A phenylalanine sits on a loop of this target, a DUF6310 domain-containing protein from Corallococcus. On one side lie valine-rich strands, and on the other a helix carrying acidic side chains. The binder is a 117-residue nanobody that reaches this site with its three loops, CDR1, CDR2 and CDR3.

Target: MDVLVGGVRFDALQVGVRVLWEIKTHRFDTYNDFIRRQEIEKELEQIEREQDAAAACGYGYVIGVSTQAHKDALLRANRFLNVVVTGCKR

Starting nanobody: QVQLQESGGGLVQAGGSLRLSCAASGSILSFSAMGWYRQAPGKQRELVAVIRLVDTDYADSVKGRFTISRDNAKNTVYLQMDSLRPEDTAVYYCNAYRSGRNSREYWGQGTQVTVSS

In silico complex, binder last:
Amino acid sequence: MDVLVGGVRFDALQVGVRVLWEIKTHRFDTYNDFIRRQEIEKELEQIEREQDAAAACGYGYVIGVSTQAHKDALLRANRFLNVVVTGCKR
Amino acid sequence: QVQLQESGGGLVQAGGSLRLSCAASGSILSFSAMGWYRQAPGKQRELVAVIRLVDTDYADSVKGRFTISRDNAKNTVYLQMDSLRPEDTAVYYCNAYRSGRNSREYWGQGTQVTVSS
């Protein structure tokens, strides 16, 4: 069930601790370097907008990814992101 | 503007303990990370501990002796410092970082910790 906060869609809300989640299910580990860079640039733009919306409404913001490679790529671009490997793939 | 106010510093004998507090004027959930840095006279400021929403991390020199924690209801981050050594003497600064299109970093004014032998 999608959650709208500040006009922005999030995948889930962890109600007791006021944390919004964005889940990425891409098979990032199968991408070549060119596609990986394109995906990270696109995701960072989304992440920045979602972080701003969450913060403006007083929520925390966490990103779930399916592989360690995806997490590492996001943290190389911004080491302060809250990224968790969830183990979900598609 | 978010303000960070440190407290809990002071003078303590080697082997003793102190707990530092950093109270924020707004919700700390909005920060991607908060943490503690320290600066001894004549040295560069160094990271001591960081707490994010999903994990924590520590400088090697304090691991096992210091513990960072947070209380979201009080908008406060703590640094429990045990087994203090003279080399832990420094001004300790609270820091907060918010990611976003215009990422922002906030610093407290610092609190002095002095560990006597």
């Amino acid at each position: 069930m999608d959650v709208l906060v500040g006009g922005v869609r999030f995948d889930a809300l962890q109600v007791g601790v006021r944390v919004l989640w964005e889940i990425k299910t891409h098979r990032f580990d199968t991408y070549n370097d060119f596609i990986r860079r394109q995906e990270i640039e696109k995701e960072l733009e989304q992440i920045e907008r979602e972080q701003d919306a969450a913060a403006a409404c007083g929520y925390g913001y966490v990103i779930g990814v399916s592989t360690q490679a995806h997490k590492d790529a996001l943290l190389r671009a911004n080491r302060f992101l809250n990224v968790v490997v969830t183990g979900c793939k598609r | 503007q978010v303000q960070l106010q440190e407290s809990g510093g002071g003078l303590v004998q080697a082997g003793g303990s102190l707990r530092l507090s950093c109270a924020a004027s707004g919700s700390i959930l909005s920060f991607s990370a908060m943490g503690w840095y320290r600066q001894a006279p004549g040295k560069q400021r160094e990271l001591v501990a960081v707490i994010r929403l999903v994990d924590t991390d520590y400088a090697d020199s304090v691991k096992g002796r210091f513990t960072i924690s947070r209380d979201n209801a009080k908008n406060t981050v703590y640094l429990q410092m045990d087994s203090l050594r003279p080399e832990d003497t420094a001004v300790y600064y609270c820091n907060a970082y918010r990611s976003g299109r215009n990422s922002r970093e906030y610093w407290g004014q610092g609190t002095q910790v002095t560990v006597s032998s």

All structures here are models, and every gain, loss or tie is estimated by computation, not measured. Numbering runs sequentially along each chain, with no antibody scheme. Each candidate makes substitutions in the nanobody and is compared with the reference, the best design so far.

## Serine at 101

Arg101Ser changes a CDR3 residue that makes a backbone hydrogen bond with Asp52 on the target's helix. Predicted affinity is essentially unchanged, so the starting design remains the reference. Serine keeps that bond and adds another to Asp52, suggesting that arginine's long, charged side chain is dispensable.

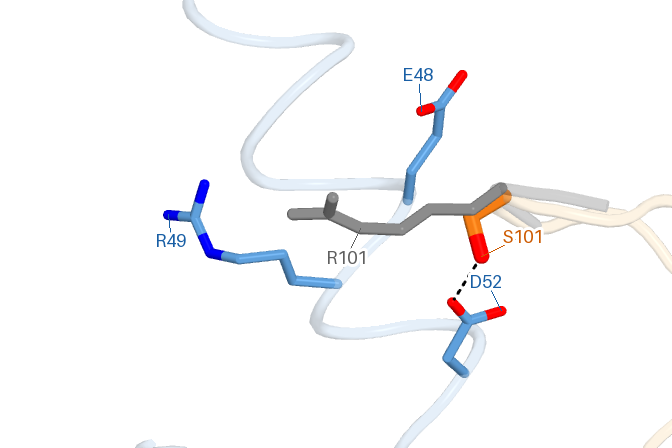
Arg101Ser beside target Glu48, Arg49 and Asp52, with the old side chain gray, the new one orange and target residues blue. These views use one predicted model apiece and draw its polar contacts as dashes; only those that persist from model to model count as bonds in the text.

## Positions 98 and 101

Arg98Gly removes a CDR3 side chain that grazes target Ala55, while Arg101Thr revisits the partner of target Asp52. The score is level, and neither is kept. Gly98 has no lasting contact. Thr101 retains the backbone bond, adds a hydrogen bond to Asp52 and rests against it and target Glu48, while binder Gly100 gains a backbone bond to target Gln51. These extra contacts bring no net benefit.

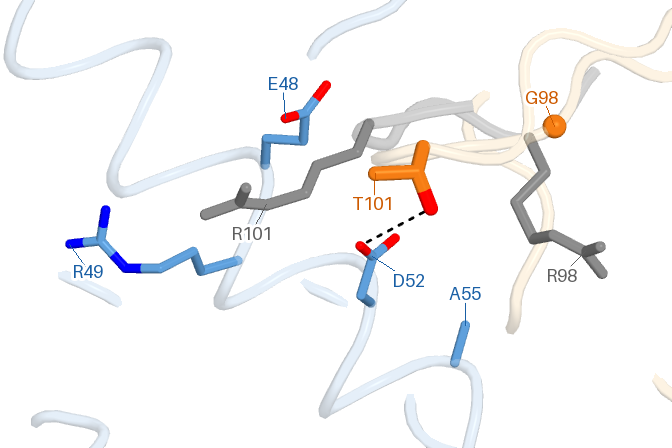
Arg101Thr and Arg98Gly with target Glu48, Arg49, Asp52 and Ala55.

## Positions 54 and 100

Val54Gln comes with Gly100Arg. In CDR2, Val54 lies against target Val62, Asn82 and Val84 and makes a backbone bond to Asn82. In CDR3, Gly100 only skims the helix. Predicted affinity decreases, and the pair is dropped. The model cannot place this candidate reliably. A polar amide may suit the valines poorly, or arginine may crowd the helix.

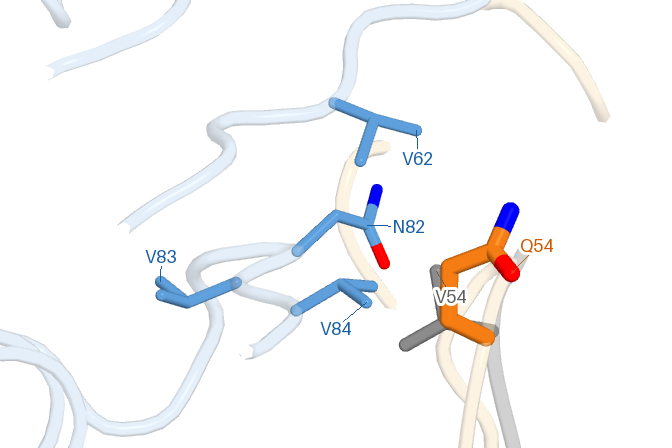
Val54Gln with target Val62, Asn82, Val83 and Val84.

## Positions 33 and 97

Ala33Ile and Tyr97Met both alter neighbors of the target's loop phenylalanine, Phe80. Ala33 in CDR1 brushes it, and Tyr97 in CDR3 leans on it. This candidate is inferior by the score and is set aside. No trustworthy pose emerges, so lost aromatic packing and crowding by isoleucine are only possible explanations.

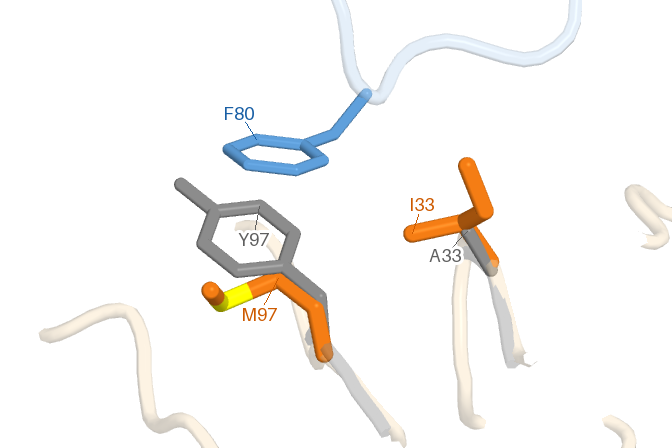
Tyr97Met and Ala33Ile with target Phe80.

## Positions 53 and 99

Leu53Ile changes a CDR2 residue that covers target Gly60, Val62 and Asn82, with a backbone bond to Asn82. Ser99Ala changes a CDR3 residue loosely touching target Gln51, Asp52, Asn78 and Phe80. Predicted affinity increases, making this the new reference.

Ile53 keeps leucine's partners, and Ala99 remains peripheral. Elsewhere, binder Ala33 settles against Phe80, Tyr97 hydrogen-bonds to Asn78, and Arg98 meets target Ala55. Isoleucine's branching near the backbone favors extended conformations and may help seat the loop along the strands, though either substitution could be responsible.

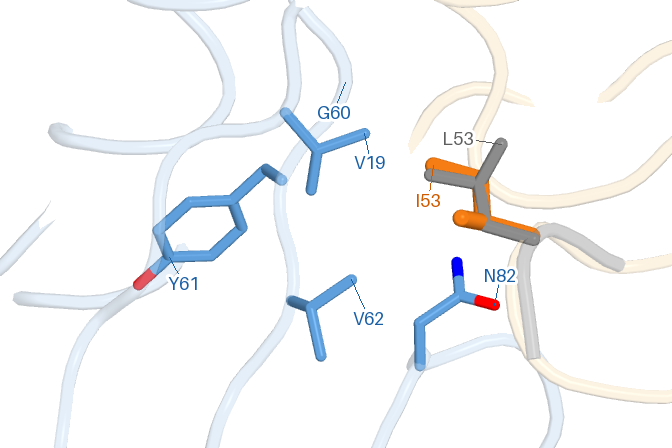
Leu53Ile with target Val19, Gly60, Tyr61, Val62 and Asn82.

## Leucine at 101

Arg101Leu replaces an arginine that now lies against target Glu48, near the like charge of Arg49, and still bonds to Asp52. Predicted affinity holds steady, as does the reference. Leucine keeps the backbone bond and contacts Glu48 and Arg49, while binder Val50 reaches target Phe80. Any charge repulsion apparently costs little.

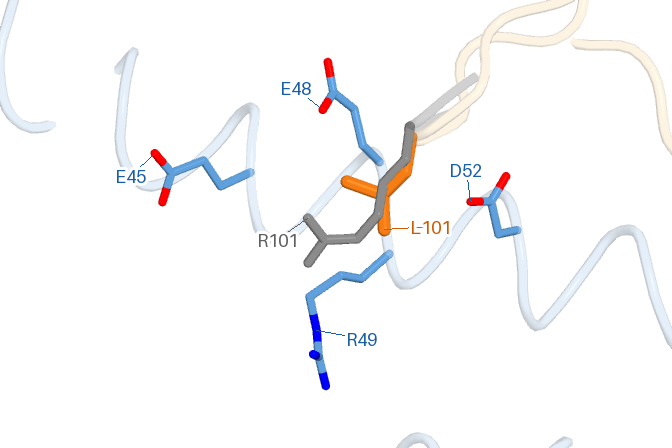
Arg101Leu with target Glu45, Glu48, Arg49 and Asp52.

## Positions 52 and 53

Arg52Gly and Ile53Ser shorten adjacent CDR2 residues. Binder Arg52 rests on target Phe80 and hydrogen-bonds to the backbone of Arg79, while Ile53 covers the strands. The result is a large predicted loss, and both are discarded. The pose is too uncertain to read, but trimming both side chains probably removes much of the loop's packing surface.

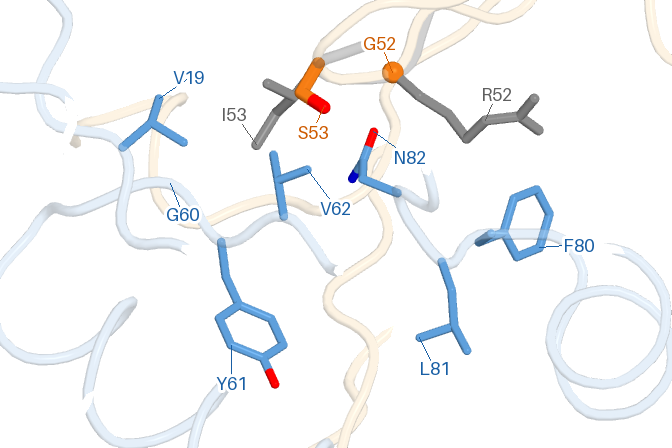
Ile53Ser and Arg52Gly, overlaid on the reference pose, with target Val19, Gly60, Tyr61, Val62, Phe80, Leu81 and Asn82.

## Isoleucine at 29

Leu29Ile rearranges a CDR1 side chain that touches target Arg18 and Gly60. It is predicted to improve binding and joins the reference. Ile29 contacts target Val19 instead, binder Ser30 gains a backbone bond to target Gln51, and binder Val50 meets Phe80. Since the two isomers are equally large and both nonpolar, shape is the likely cause of this single-substitution gain.

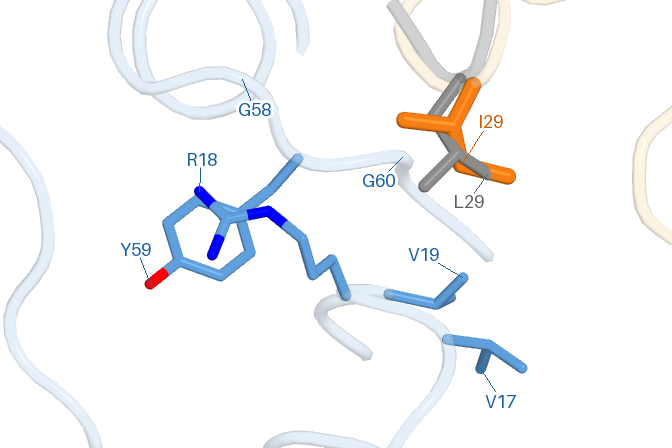
Leu29Ile with target Val17, Arg18, Val19, Gly58, Tyr59 and Gly60.

## Positions 100 and 101

Gly100Ala adds a methyl group where CDR3 skims the helix. Arg101Asn replaces the residue touching target Glu48 and Arg49 and bonded to Asp52. Predicted affinity is much lower, so the reference stands. Both new residues make only glancing contact. The Asp52 backbone bond disappears, as do binder Ser30's bond to Gln51 and Val50's contact with Phe80. Position 101 has tolerated other residues, which casts suspicion on losing the flexible glycine, without clearing asparagine.

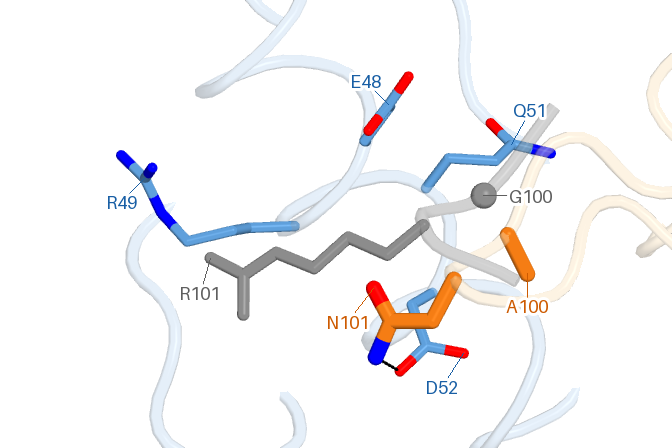
Arg101Asn and Gly100Ala with target Glu48, Arg49, Gln51 and Asp52.

## Positions 29 and 30

Ile29Phe and Ser30Arg enlarge two CDR1 residues. Ile29 touches target Val19, while Ser30 contacts Ala55 and bonds to Gln51. Predicted affinity decreases sharply, and neither carries forward. Phe29 merely grazes target residues 58 to 60, and Arg30 finds no stable partner. Binder Val50 and Arg52 both leave Phe80. Despite new contacts, including a salt bridge from binder Asp55 to target Lys71, the added bulk seems to unseat the nanobody.

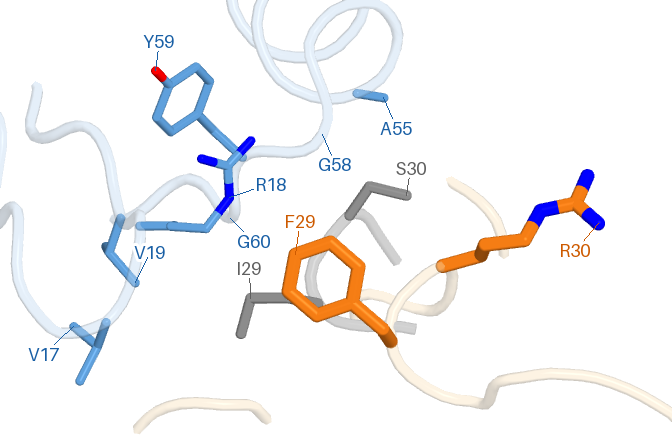
Ile29Phe and Ser30Arg with target Val17, Arg18, Val19, Ala55, Gly58, Tyr59 and Gly60.

## Leucine at 101, alongside Ile29

Arg101Leu returns on the updated reference, where arginine touches target Glu48 and Arg49 and bonds to Asp52. The score is a tie, and arginine stays. Leucine preserves all these contacts, consistent with the backbone mattering more here than the charge.

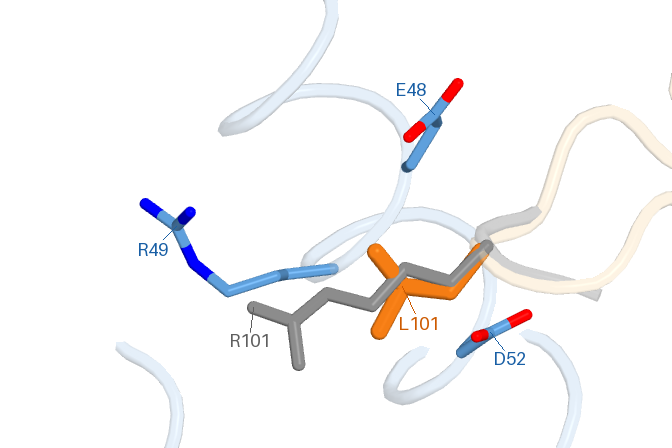
Arg101Leu with target Glu48, Arg49 and Asp52.

## Leucine at 30, tryptophan at 52

Ser30Leu alters the partner of target Gln51 and Ala55, and Arg52Trp alters the partner of Arg79 and Phe80. Together they are predicted to impair binding severely and are dropped. Leu30 spreads over Ala55, Gly58 and Tyr59 but loses the Gln51 bond. Trp52 keeps arginine's contacts and adds target Asn82. However, binder Ser32 and Tyr97 lose their hydrogen bonds to Gln51 and Asn78, suggesting that larger side chains gain local contact at their neighbors' expense.

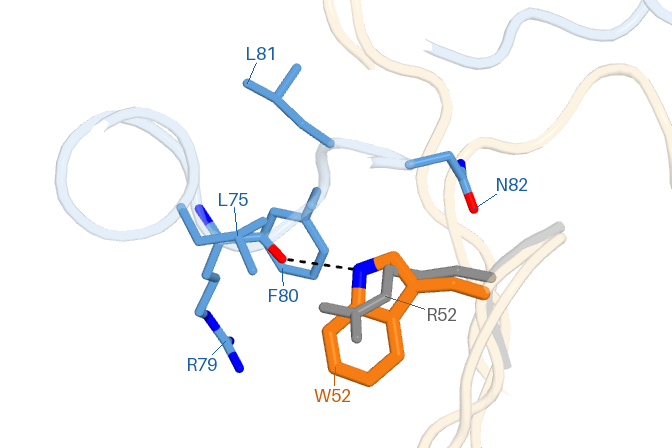
Arg52Trp with target Leu75, Arg79, Phe80, Leu81 and Asn82.

## Positions 32 and 57

Ser32Glu changes a CDR1 residue that hydrogen-bonds to target Gln51 and makes a backbone bond to Asn82. Asp57Tyr changes a CDR2 residue with no regular partner. Predicted affinity is lower, leaving the reference in place. Glu32 keeps both bonds and presses against Gln51 and Phe80, while Tyr57 stays unengaged. Some contacts appear elsewhere, but the bonds from binder Ser30 to Gln51 and Tyr97 to Asn78 vanish. Glutamate may be too large for this central spot.

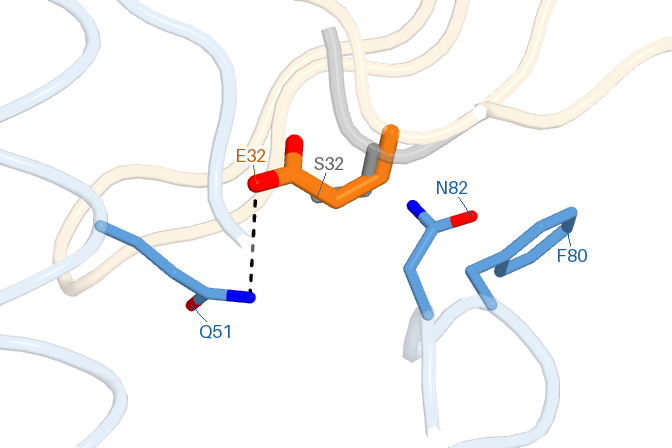
Ser32Glu with target Gln51, Phe80 and Asn82.

## Threonine at 30, leucine at 52

Ser30Thr adds a methyl group beside target Gln51 and Ala55. Arg52Leu replaces the arginine that rests on Phe80 and bonds to the Arg79 backbone. The candidate is superior by the score and becomes the reference.

Thr30 keeps serine's contacts and reaches target Gly58. Leu52 gives up the hydrogen bond but lies against both Phe80 and Asn82, and binder Asp57 forms a salt bridge with Arg79. Removing a positive charge near Arg79 may encourage that pairing, and both new side chains plausibly add packing without crowding. Their separate contributions are unknown.

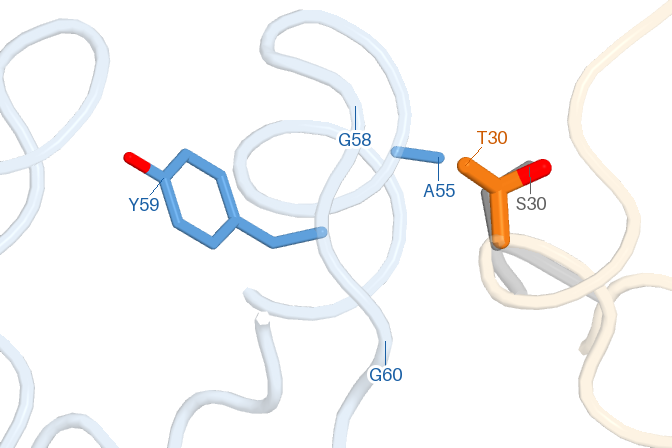
Ser30Thr with target Ala55, Gly58, Tyr59 and Gly60.

## Positions 29 and 53

Ile29Thr and Ile53Met replace the isoleucines facing the target's strands, the first at Val19 and the second at Gly60, Val62 and Asn82. A steep predicted loss follows, and both isoleucines stay. Thr29 loses Val19, Met53 loses Val62, and binder Thr30 and Ser32 lose their bonds to target Gln51. A new salt bridge from binder Arg101 to target Asp52 does not compensate. Polar threonine and flexible methionine may each fit the valines less well.

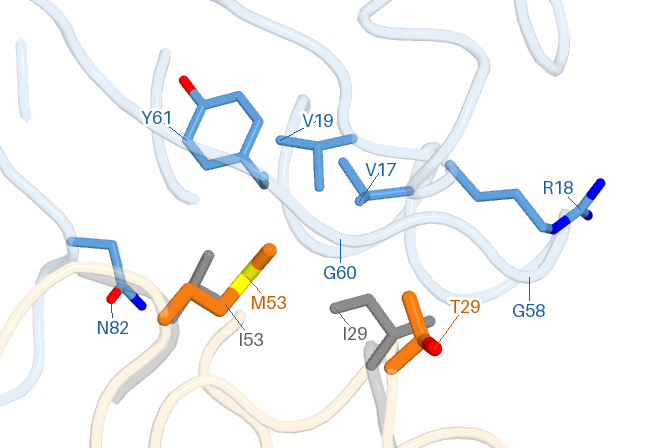
Ile53Met and Ile29Thr with target Val17, Arg18, Val19, Gly58, Gly60, Tyr61 and Asn82.

## Positions 52 and 100

Leu52Tyr changes the partner of target Phe80 and Asn82, and Gly100Leu adds a side chain where CDR3 skims the helix. Predicted affinity is far lower, and neither is adopted. Tyr52 keeps Phe80 and hydrogen-bonds to Arg79 but loses Asn82, while Leu100 contacts target Asp52. The bonds from binder Thr30 to Gln51 and Tyr97 to Asn78 break. Extra bulk at either position could be displacing the loops.

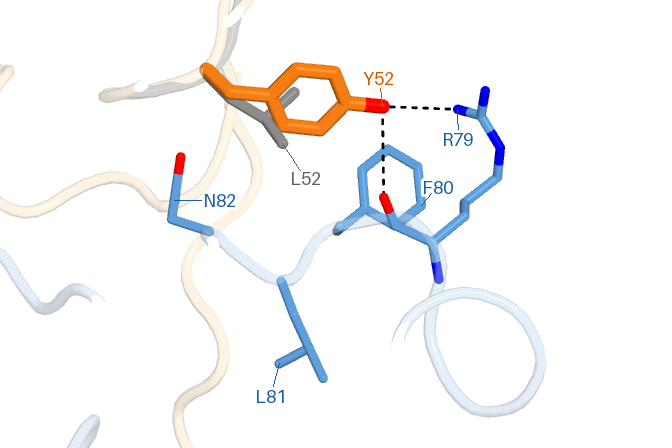
Leu52Tyr with target Arg79, Phe80, Leu81 and Asn82.

## What this target wants

The best design carries Leu29Ile, Ser30Thr, Arg52Leu, Leu53Ile and Ser99Ala. Its predicted affinity is much higher than the starting nanobody's, with moderate confidence in the modelled interface.

Final nanobody: QVQLQESGGGLVQAGGSLRLSCAASGSIITFSAMGWYRQAPGKQRELVAVILIVDTDYADSVKGRFTISRDNAKNTVYLQMDSLRPEDTAVYYCNAYRAGRNSREYWGQGTQVTVSS

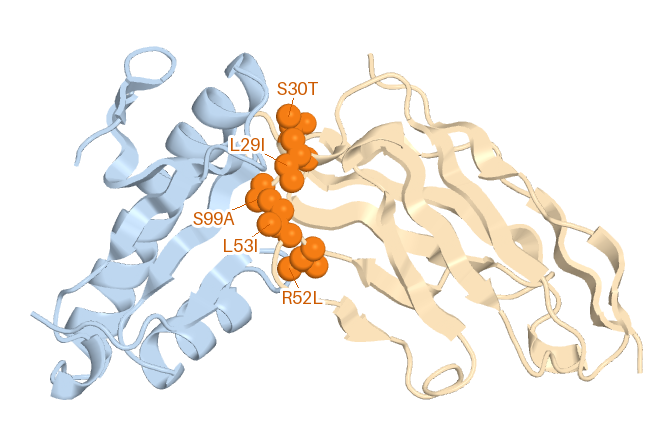
The final complex, with the target pale blue, the binder pale orange and the side chains that differ from the start as orange spheres.

The predictions favor medium-sized, branched, nonpolar side chains on the strands: binder Ile29 against target Val19, and Ile53 and Val54 against Val62 and Asn82. Target Phe80 is best surrounded by binder Ala33, Val50, Leu52 and Tyr97.

Polar contacts appear to hold this packing in register. Binder positions 32, 53 and 54 make backbone bonds to target Asn82. Small hydroxyl-bearing residues suit 30 and 32 beside target Gln51, while binder Tyr97 and Asp57 pair with target Asn78 and Arg79. Position 101 accepts arginine, serine, threonine or leucine, each keeping the backbone bond to target Asp52.

The predictions argue against large side chains at 30 or 32, aromatics at 29 or 52, polar residues facing the valines, and replacing Gly100. These warnings all come from paired substitutions, so individual blame is uncertain. The recurring pattern is to avoid buying a new contact at the cost of the hydrogen bonds to target Gln51 and Asn78.